The target is the transcription termination/antitermination protein NusG from Myxococcia.

Target sequence: MQTGGSASGWIERPEPAWYAVHTRSRHERRAREELQGVGLEVFLPEIWAWSRRRDRRRKYLKALFPGYLFVRTPLLAGSRLSILQARSVVGLVGVGYRPVPVPEQQVESVRLLVEGAPDAGPHPLVGRGSRVQVVDGPLAGVVGVVVEMPRGGRKIVVEVDLLGRAVAATLGAAQVAPFLG

Starting minibinder: MSEDRISRIFERVFDELVPLIELLRAAGDDEELREELERRARRMFRRAIREVRRAAREEARRQ

The predicted pose of the binder on its target:
């Protein structure tokens, strides 16, 4: 007998997928602990930041997206209930009460960036000193110069001008193309 | 279907976030730049959540 799914207009999804979870403000790590404690695979994207108390100069990790994390699970009545019973969880992101999966490749791309892993290798005509153009994302069109090609060949370090500052950005090698202009 | 639209919103936003996250990792100790990049990434994500919630509300009215 189905519970919650049919009555609320949602359908079980037995294939595992990533889902976005809305957490209580500033409870993202607590939510991760609660969800991992019931056996769920959880990804909380975190970045480090400086403490506002500069005289003590401390780095700390903070949630990249405040109030959100991701879980990978089959979406069954039991797993849905386990997520919603976590004290720090407000709900699942979706349509009405139907959670919508986040595409796997997109979640894994962010996870690899946050946690570090190699990408595909660089364009054959790109080397140290090459001028390149970013061809994907919000910075598409930005031109820079390759300053480093780390071992593994999946990342490149490109110096770009961002907001009036020269920044050494580590990009996926596939995100840039030779710039001949 | 609203679910397909929502998946495409997530796909677009995550693809646009990748280069910003890489710049955040590359920004080192430049706190001002890091804060600006964080604000941009968060605005993108919050906009996507608003779009998802709008789509969910529109779907509920049709049911």
């Amino acid at each position: 007998m189905q519970t919650g799914g049919s009555a609320s207009g949602w359908i079980e999804r037995p294939e595992p997928a990533w889902y976005a979870v809305h957490t209580r403000s500033r409870h993202e790590r607590r939510a991760r602990e609660e969800l991992q404690g019931v056996g769920l695979e959880v990804f909380l994207p975190e970045i480090w930041a400086w403490s506002r108390r500069r005289d003590r100069r401390r780095k700390y990790l903070k949630a990249l997206f405040p109030g959100y994390l991701f879980v990978r699970t089959p979406l069954l009545a039991g797993s849905r209930l386990s997520i919603l019973q976590a004290r720090s969880v407000v709900g699942l992101v979706g349509v009405g009460y139907r959670p919508v999966p986040v595409p796997e490749q997109q979640v894994e791309s962010v996870r690899l960036l946050v946690e570090g892993a190699p990408d595909a290798g660089p364009h054959p005509l790109v080397g140290r000193g090459s001028r390149v153009q970013v061809v994907d994302g919000p910075l598409a069109g930005v031109v820079g110069v390759v300053v480093e090609m780390p071992r593994g060949g999946r990342k490149i370090v490109v110096e770009v001008d961002l907001l009036g500052r020269a920044v050494a950005a580590t990009l996926g090698a596939a995100q840039v193309a030779p710039f001949l202009g | 279907m609203s679910e397909d639209r929502i998946s495409r919103i997530f796909e677009r936003v995550f693809d646009e976030l990748v280069p910003l996250i890489e710049l955040l990792r590359a920004a080192g100790d430049d706190e001002e730049l890091r804060e600006e990049l964080e604000r941009r990434a968060r605005r993108m994500f919050r906009r996507a959540i608003r779009e998802v919630r709008r789509a969910a509300r529109e779907e509920a009215r049709r049911q």

All structures and effects here come from a prediction model, and real binding may differ.

The first mutant carried S7N and V18A in the binder's first helix. S7 had hydrogen-bonded to the backbone of target P101, and V18 had rested against target L113. The pair was predicted to diminish binding. The model could not place this mutant reliably, so we can only suspect that asparagine fit the backbone less well, or that alanine left too little hydrophobic surface.

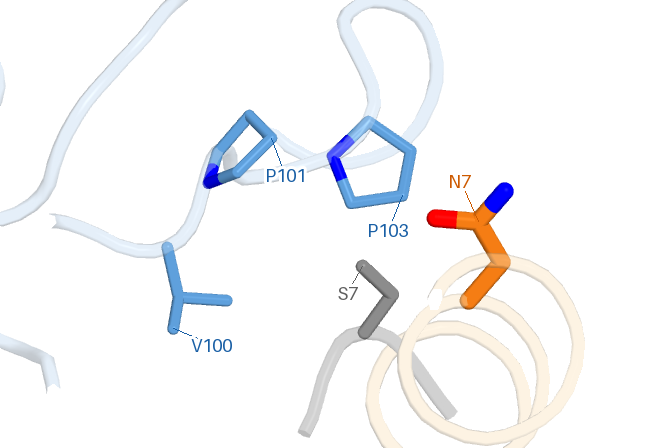
S7N near target V100, P101 and P103, with the old side chain in gray, the new one in orange and target residues in blue. Only one of the repeated predictions is pictured each time, with dashes for its possible hydrogen bonds; the description keeps to bonds found in a majority of the models.

Next came L24I, R53K and E59D. Binder L24 had leaned on target I47, while in the second helix R53 had hydrogen-bonded to target Y68 and E59 had touched target V95. Expected affinity was about the same. The binder shifted: I24 only grazed the target, and K53 and D59 let go, but binder F10 reached target P103 and D29 hydrogen-bonded to target W50. Gains and losses may have balanced, and the starting design remained the parent.

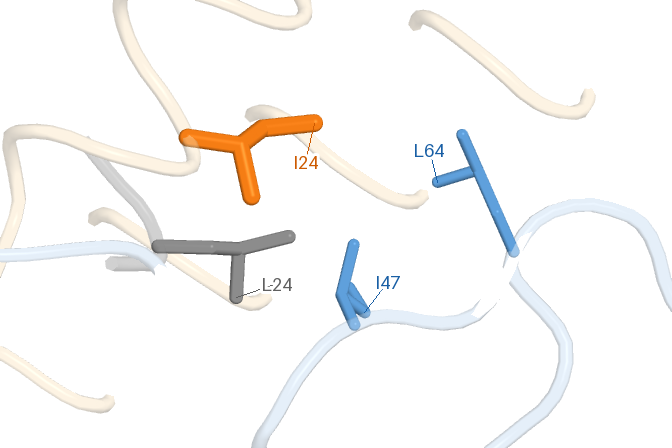
L24I beside target I47 and L64.

Then we had S7M, F45L and I49Y. S7 had made that backbone hydrogen bond, F45 had nestled among target F65, Y68 and F70, and I49 had met target Y68 and V93. This mutant was predicted to bind far more weakly, and no trustworthy complex emerged. Methionine lacks serine's hydroxyl, leucine offers no ring to an aromatic patch, and tyrosine may have been too bulky. Any of these could have been responsible.

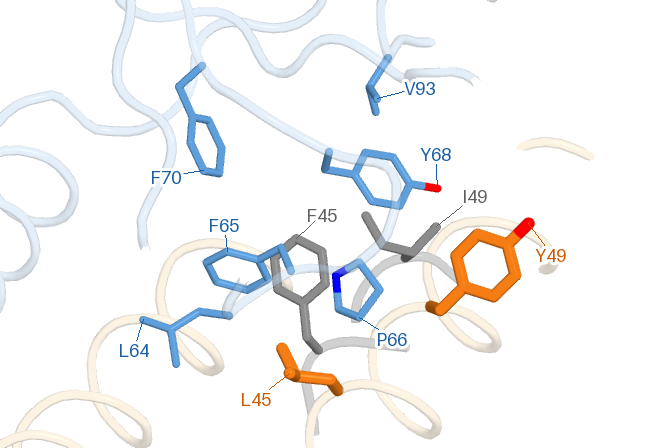
F45L and I49Y with target L64, F65, P66, Y68, F70 and V93.

E3F and Q63E changed the two ends of the binder. E3 had formed salt bridges with target R13 and R98, and Q63 had brushed that same R98. Together, the edits were expected to enhance affinity. F3 now lay against both arginines, E63 took over the salt bridge to R98, and binder F10 and V52 gained contact with target V100. Arginine can stack with a ring as well as pair with an acid, so this arrangement may have used both possibilities. This mutant became the parent.

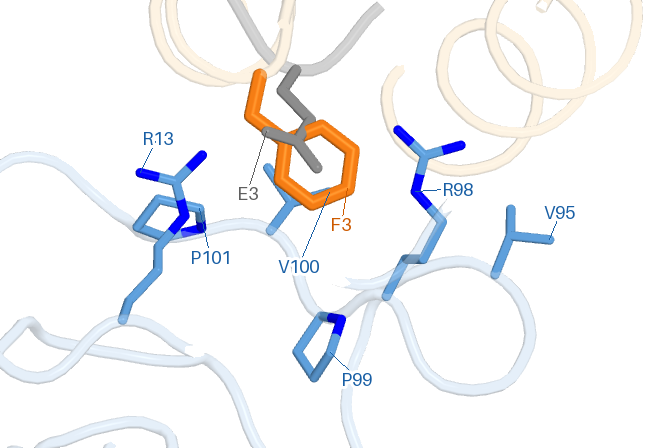
E3F among target R13, V95, R98, P99, V100 and P101.

On that background came D29M, R34F and A41F. D29, in the loop between the helices, had skimmed target W50, R34 had hydrogen-bonded to the backbone of target W48, and A41 had just reached target F65. The model predicted a steep drop in binding and found no dependable arrangement. Phenylalanine cannot supply arginine's hydrogen bond, and a ring may have crowded position 41.

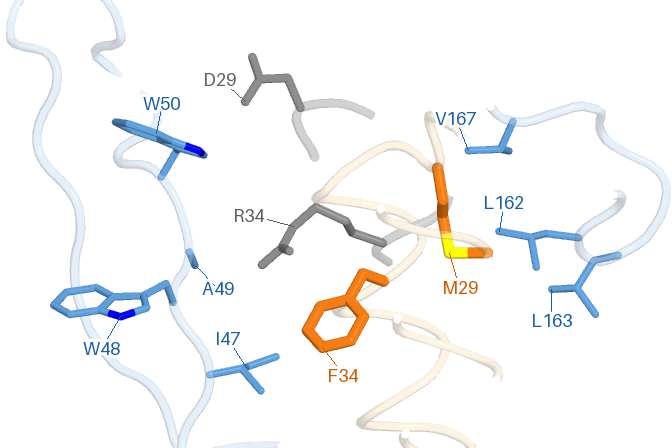
D29M and R34F, laid onto the parent's pose, near target I47, W48, A49, W50 and L162.

Another mutant combined E11L, E22Q and R57F. E11 had touched target P103 and Q106, E22 had spanned target L113, G137 and P138, and binder R57 had lightly met target V95. It was predicted to bind more weakly. L11 kept only Q106, Q22 kept only L113, and F57 found no lasting partner. The added hydrophobic groups apparently bought nothing to make up for the lost contacts.

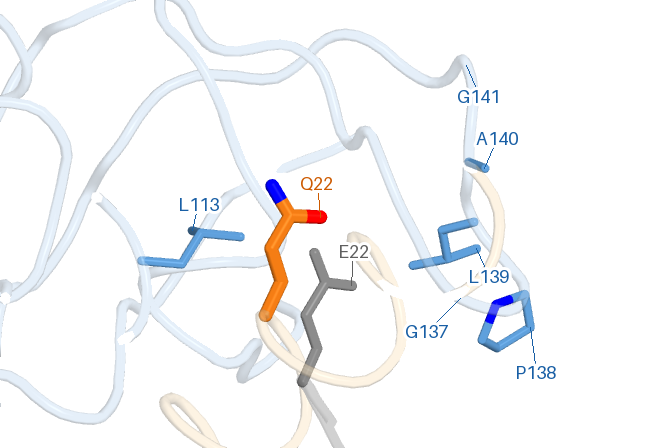
E22Q with target L113 and the stretch from G137 to G141.

Now consider P19L, R34I and I49L. P19 had sat at the edge of target P138, R34 had bonded to the target's W48 backbone, and I49 had lain against target Y68 and V93. These edits were expected to reduce affinity sharply. With no reliable complex to inspect, the cause stayed open, although both R34 and I49 had now been replaced in more than one mutant with much weaker predicted binding.

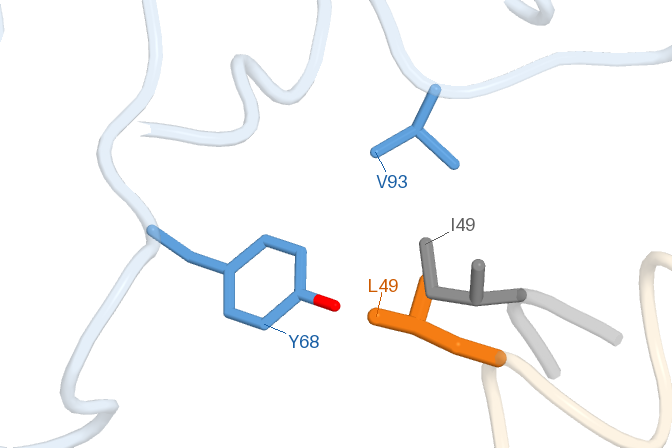
I49L next to target Y68 and V93.

P19D was paired with E31D. The proline had made only that glancing contact with target P138, and E31 had held no consistent partner. Predicted binding fell greatly, and again the model could not settle on a placement. Such sparse contacts do not explain the result. Proline can bend a helix, so perhaps replacing it with either leucine or aspartate altered the binder's shape.

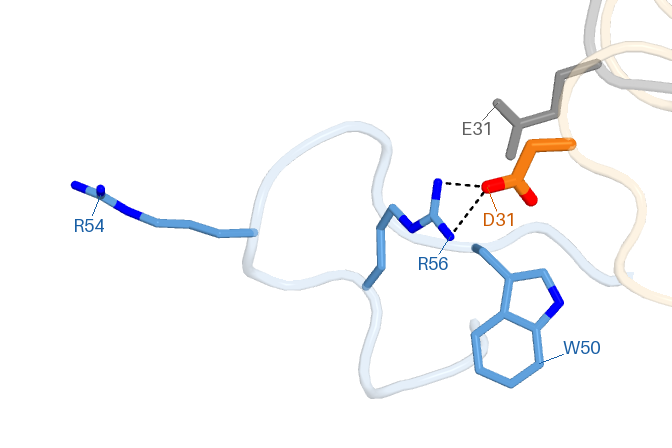
E31D near target W50, R54 and R56.

With E32S and E63P, two acids were exchanged. E32 had been in marginal contact with target R165, and E63 had paired with target R98. The mutant was expected to have reduced affinity. Neither new residue engaged the target, and elsewhere binder S7 lost its hydrogen bond while E22 left target G137. This wider loosening may have mattered more than the salt bridge itself.

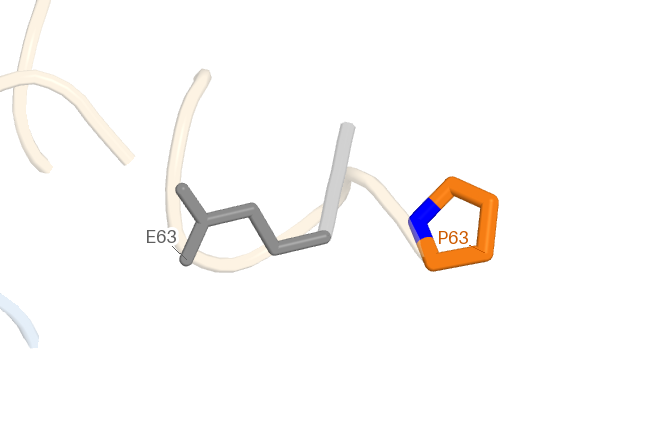
E63P, with the parent binder laid onto the new pose and no target residue close enough to draw.

We turn to F3A and E36M. F3 had rested against target R13 and R98, whereas E36 had no regular contact. The combination was predicted to diminish binding. Neither A3 nor M36 held on to the target, and once more the S7 hydrogen bond and the contact between E22 and target G137 disappeared. Losing the ring may have contributed, but its effect could not be separated from that of E36M.

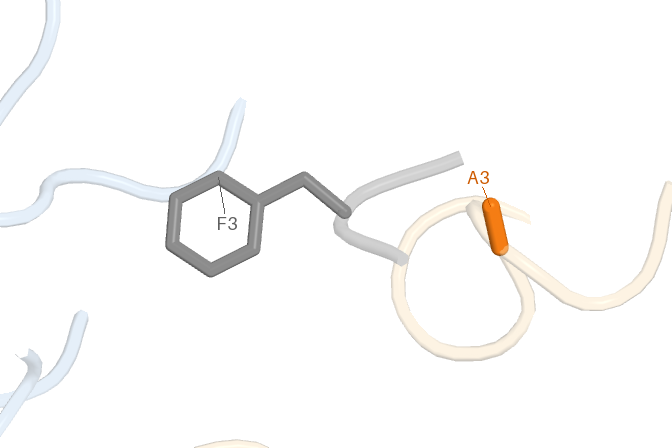
F3A, with the parent binder laid onto the new pose and no target residue within drawing range.

A41I was tested alone, at the alanine that had hardly reached target F65. This edit was predicted to boost binding. Isoleucine settled against target L64 and F65, and binder E35 gained a salt bridge to target R52, although some contacts elsewhere slipped, including the hydrogen bond from binder R42 to the L64 backbone. A branched aliphatic group probably filled hydrophobic space that alanine had left empty. The earlier mutant containing A41F cautioned against going larger, though it had other edits too. I41 was carried forward in the new parent.

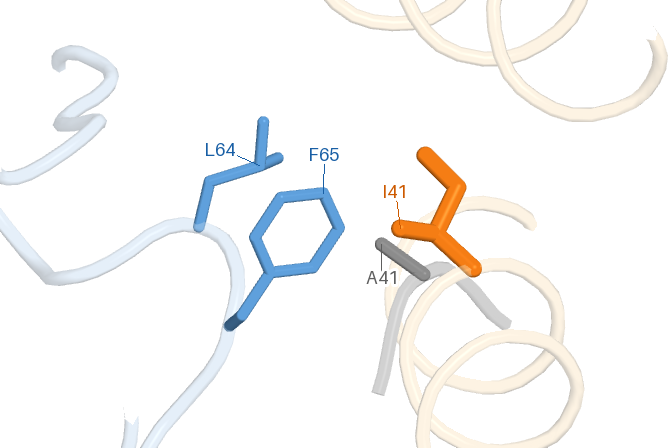
A41I beside target L64 and F65.

F3S, R53H and E63Q followed. In this parent, F3 had touched target R98 and V100, R53 had loosely approached target H22, Y68, V93 and G94, and E63 had kept its salt bridge to R98. Predicted binding was essentially unchanged, so the parent stayed. S3 and Q63 disengaged, but H53 lay against V93 and G94 and hydrogen-bonded to the G94 backbone, while binder D29 bonded to target W50. These gains may have compensated, and evidently neither F3 nor E63 was indispensable.

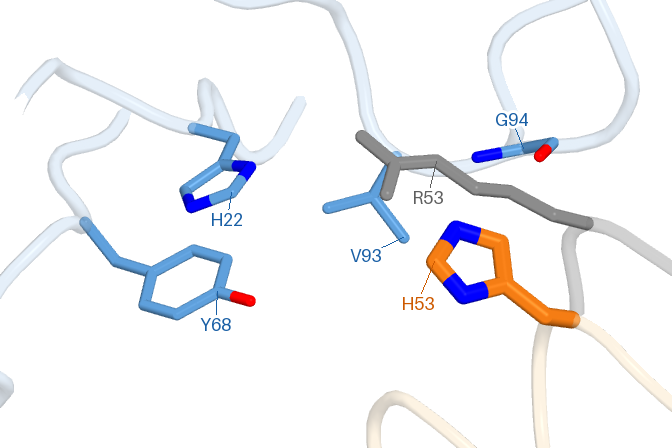
R53H with target H22, Y68, V93 and G94.

Then came A27N and E63Y. A27 had no persistent contact with the target, and E63 had paired with target R98. This mutant was predicted to bind much more weakly. Neither new side chain found a partner, the binder shifted, and R34 lost its hydrogen bond to target W48. Since the salt bridge had just proved expendable, the shift seems the likelier explanation, though either edit could have caused it.

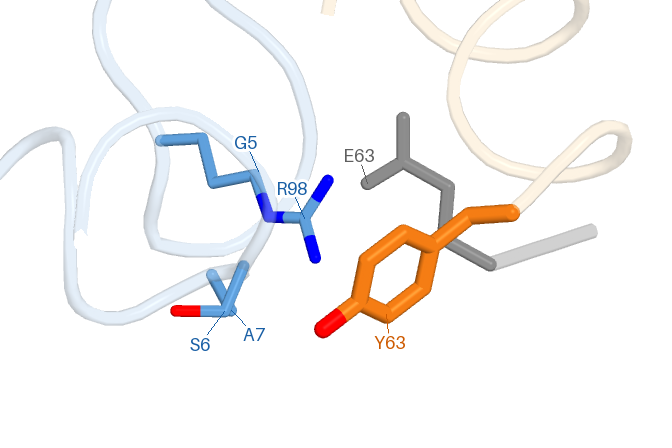
E63Y near target G5, S6, A7 and R98.

L17D and R57M changed a residue in each helix. L17 had pressed against target F65, and binder R57 against target V95. A large reduction in affinity was expected. The binder adopted a different pose, with neither new residue holding the target. Burying aspartate beside a phenylalanine ring is costly, which makes L17D the more plausible cause, although it was not tested alone.

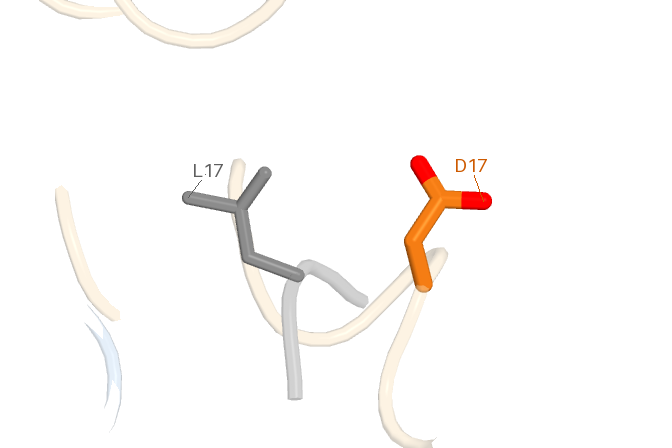
L17D, with the parent binder laid onto the new pose and no target residue near enough to show.

Next we had V18I, R25I and E38T. V18 had touched target L113, R25 had lain along target I47 and L113 and hydrogen-bonded to the L113 backbone, and E38 had formed a salt bridge with target K62. The mutant was predicted to bind more tightly. I18 now met target Q106, S109 and V110, I25 stayed on L113, and T38 merely skimmed I47. Binder F14 regained target V107, and D29 touched target W50 and paired with target K59. A closer fit along this target helix may have outweighed the lost polar bonds. All three edits passed into the new parent.

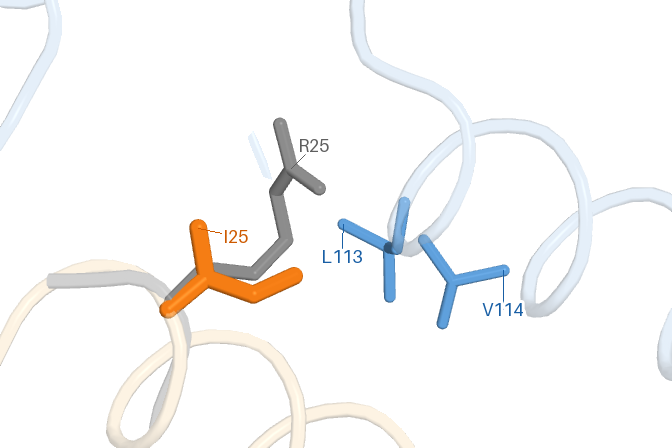
R25I near target L113 and V114, with the parent binder laid onto the new pose.

S7I, F14M and E22K all fell in the first helix. S7 had bonded to the target's P101 backbone, F14 had sat among target F70, V102, Q106, V107 and V110, and E22 had touched target L113 and P138. These edits were expected to reduce affinity greatly. I7 traded the hydrogen bond for contact with P101 and P103, M14 retained only Q106, and K22 only L113. Binder I18 also slipped off V110. Emptying the hydrophobic pocket around F14 probably did much of the damage, and the parent was kept.

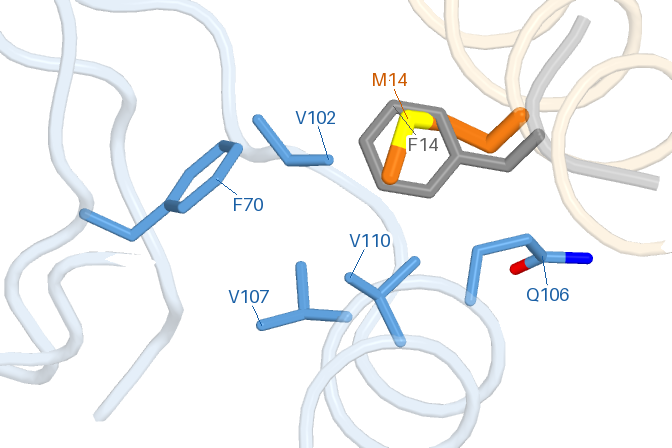
F14M with target F70, V102, Q106, V107 and V110.

That parent was the best design overall. It carried E3F, V18I, R25I, E38T, A41I and Q63E, had a confidently modelled interface, and was predicted to bind far more tightly than the starting design.

Final sequence: MSFDRISRIFERVFDELIPLIELLIAAGDDEELREELTRRIRRMFRRAIREVRRAAREEARRE

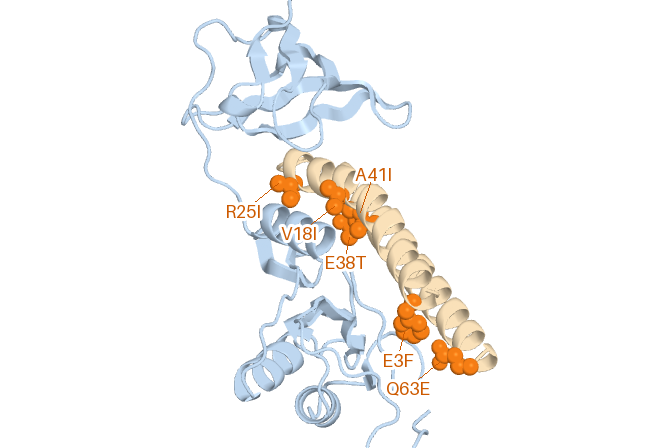
The whole final complex, with the target in pale blue, the binder in pale orange and side chains that differ from the start as orange spheres.

So what does this target want? The predictions favored a continuous hydrophobic face. Aromatic rings at binder positions 14 and 45 met target F70 and its neighbors, and aliphatic side chains at 17, 21 and 41 covered target L64 and F65. Isoleucines at 18 and 25 lined the target helix bearing V110 and L113, while I49 met target Y68 and V93. Only I41 had its predicted benefit shown in isolation.

Around that face, the predictions favored keeping S7 and R34 for hydrogen bonds to the target's backbone, along with P19 and E22, though the evidence came from combined edits. A ring at 3 and an acid at 63 suited target R98 but could be traded away, and position 53 accepted lysine or histidine. The changes to avoid were those that accompanied weaker predicted binding: a charge at 17, loss of the ring at 14 or 45, alanine at 18, and bulky rings at 41 or 49.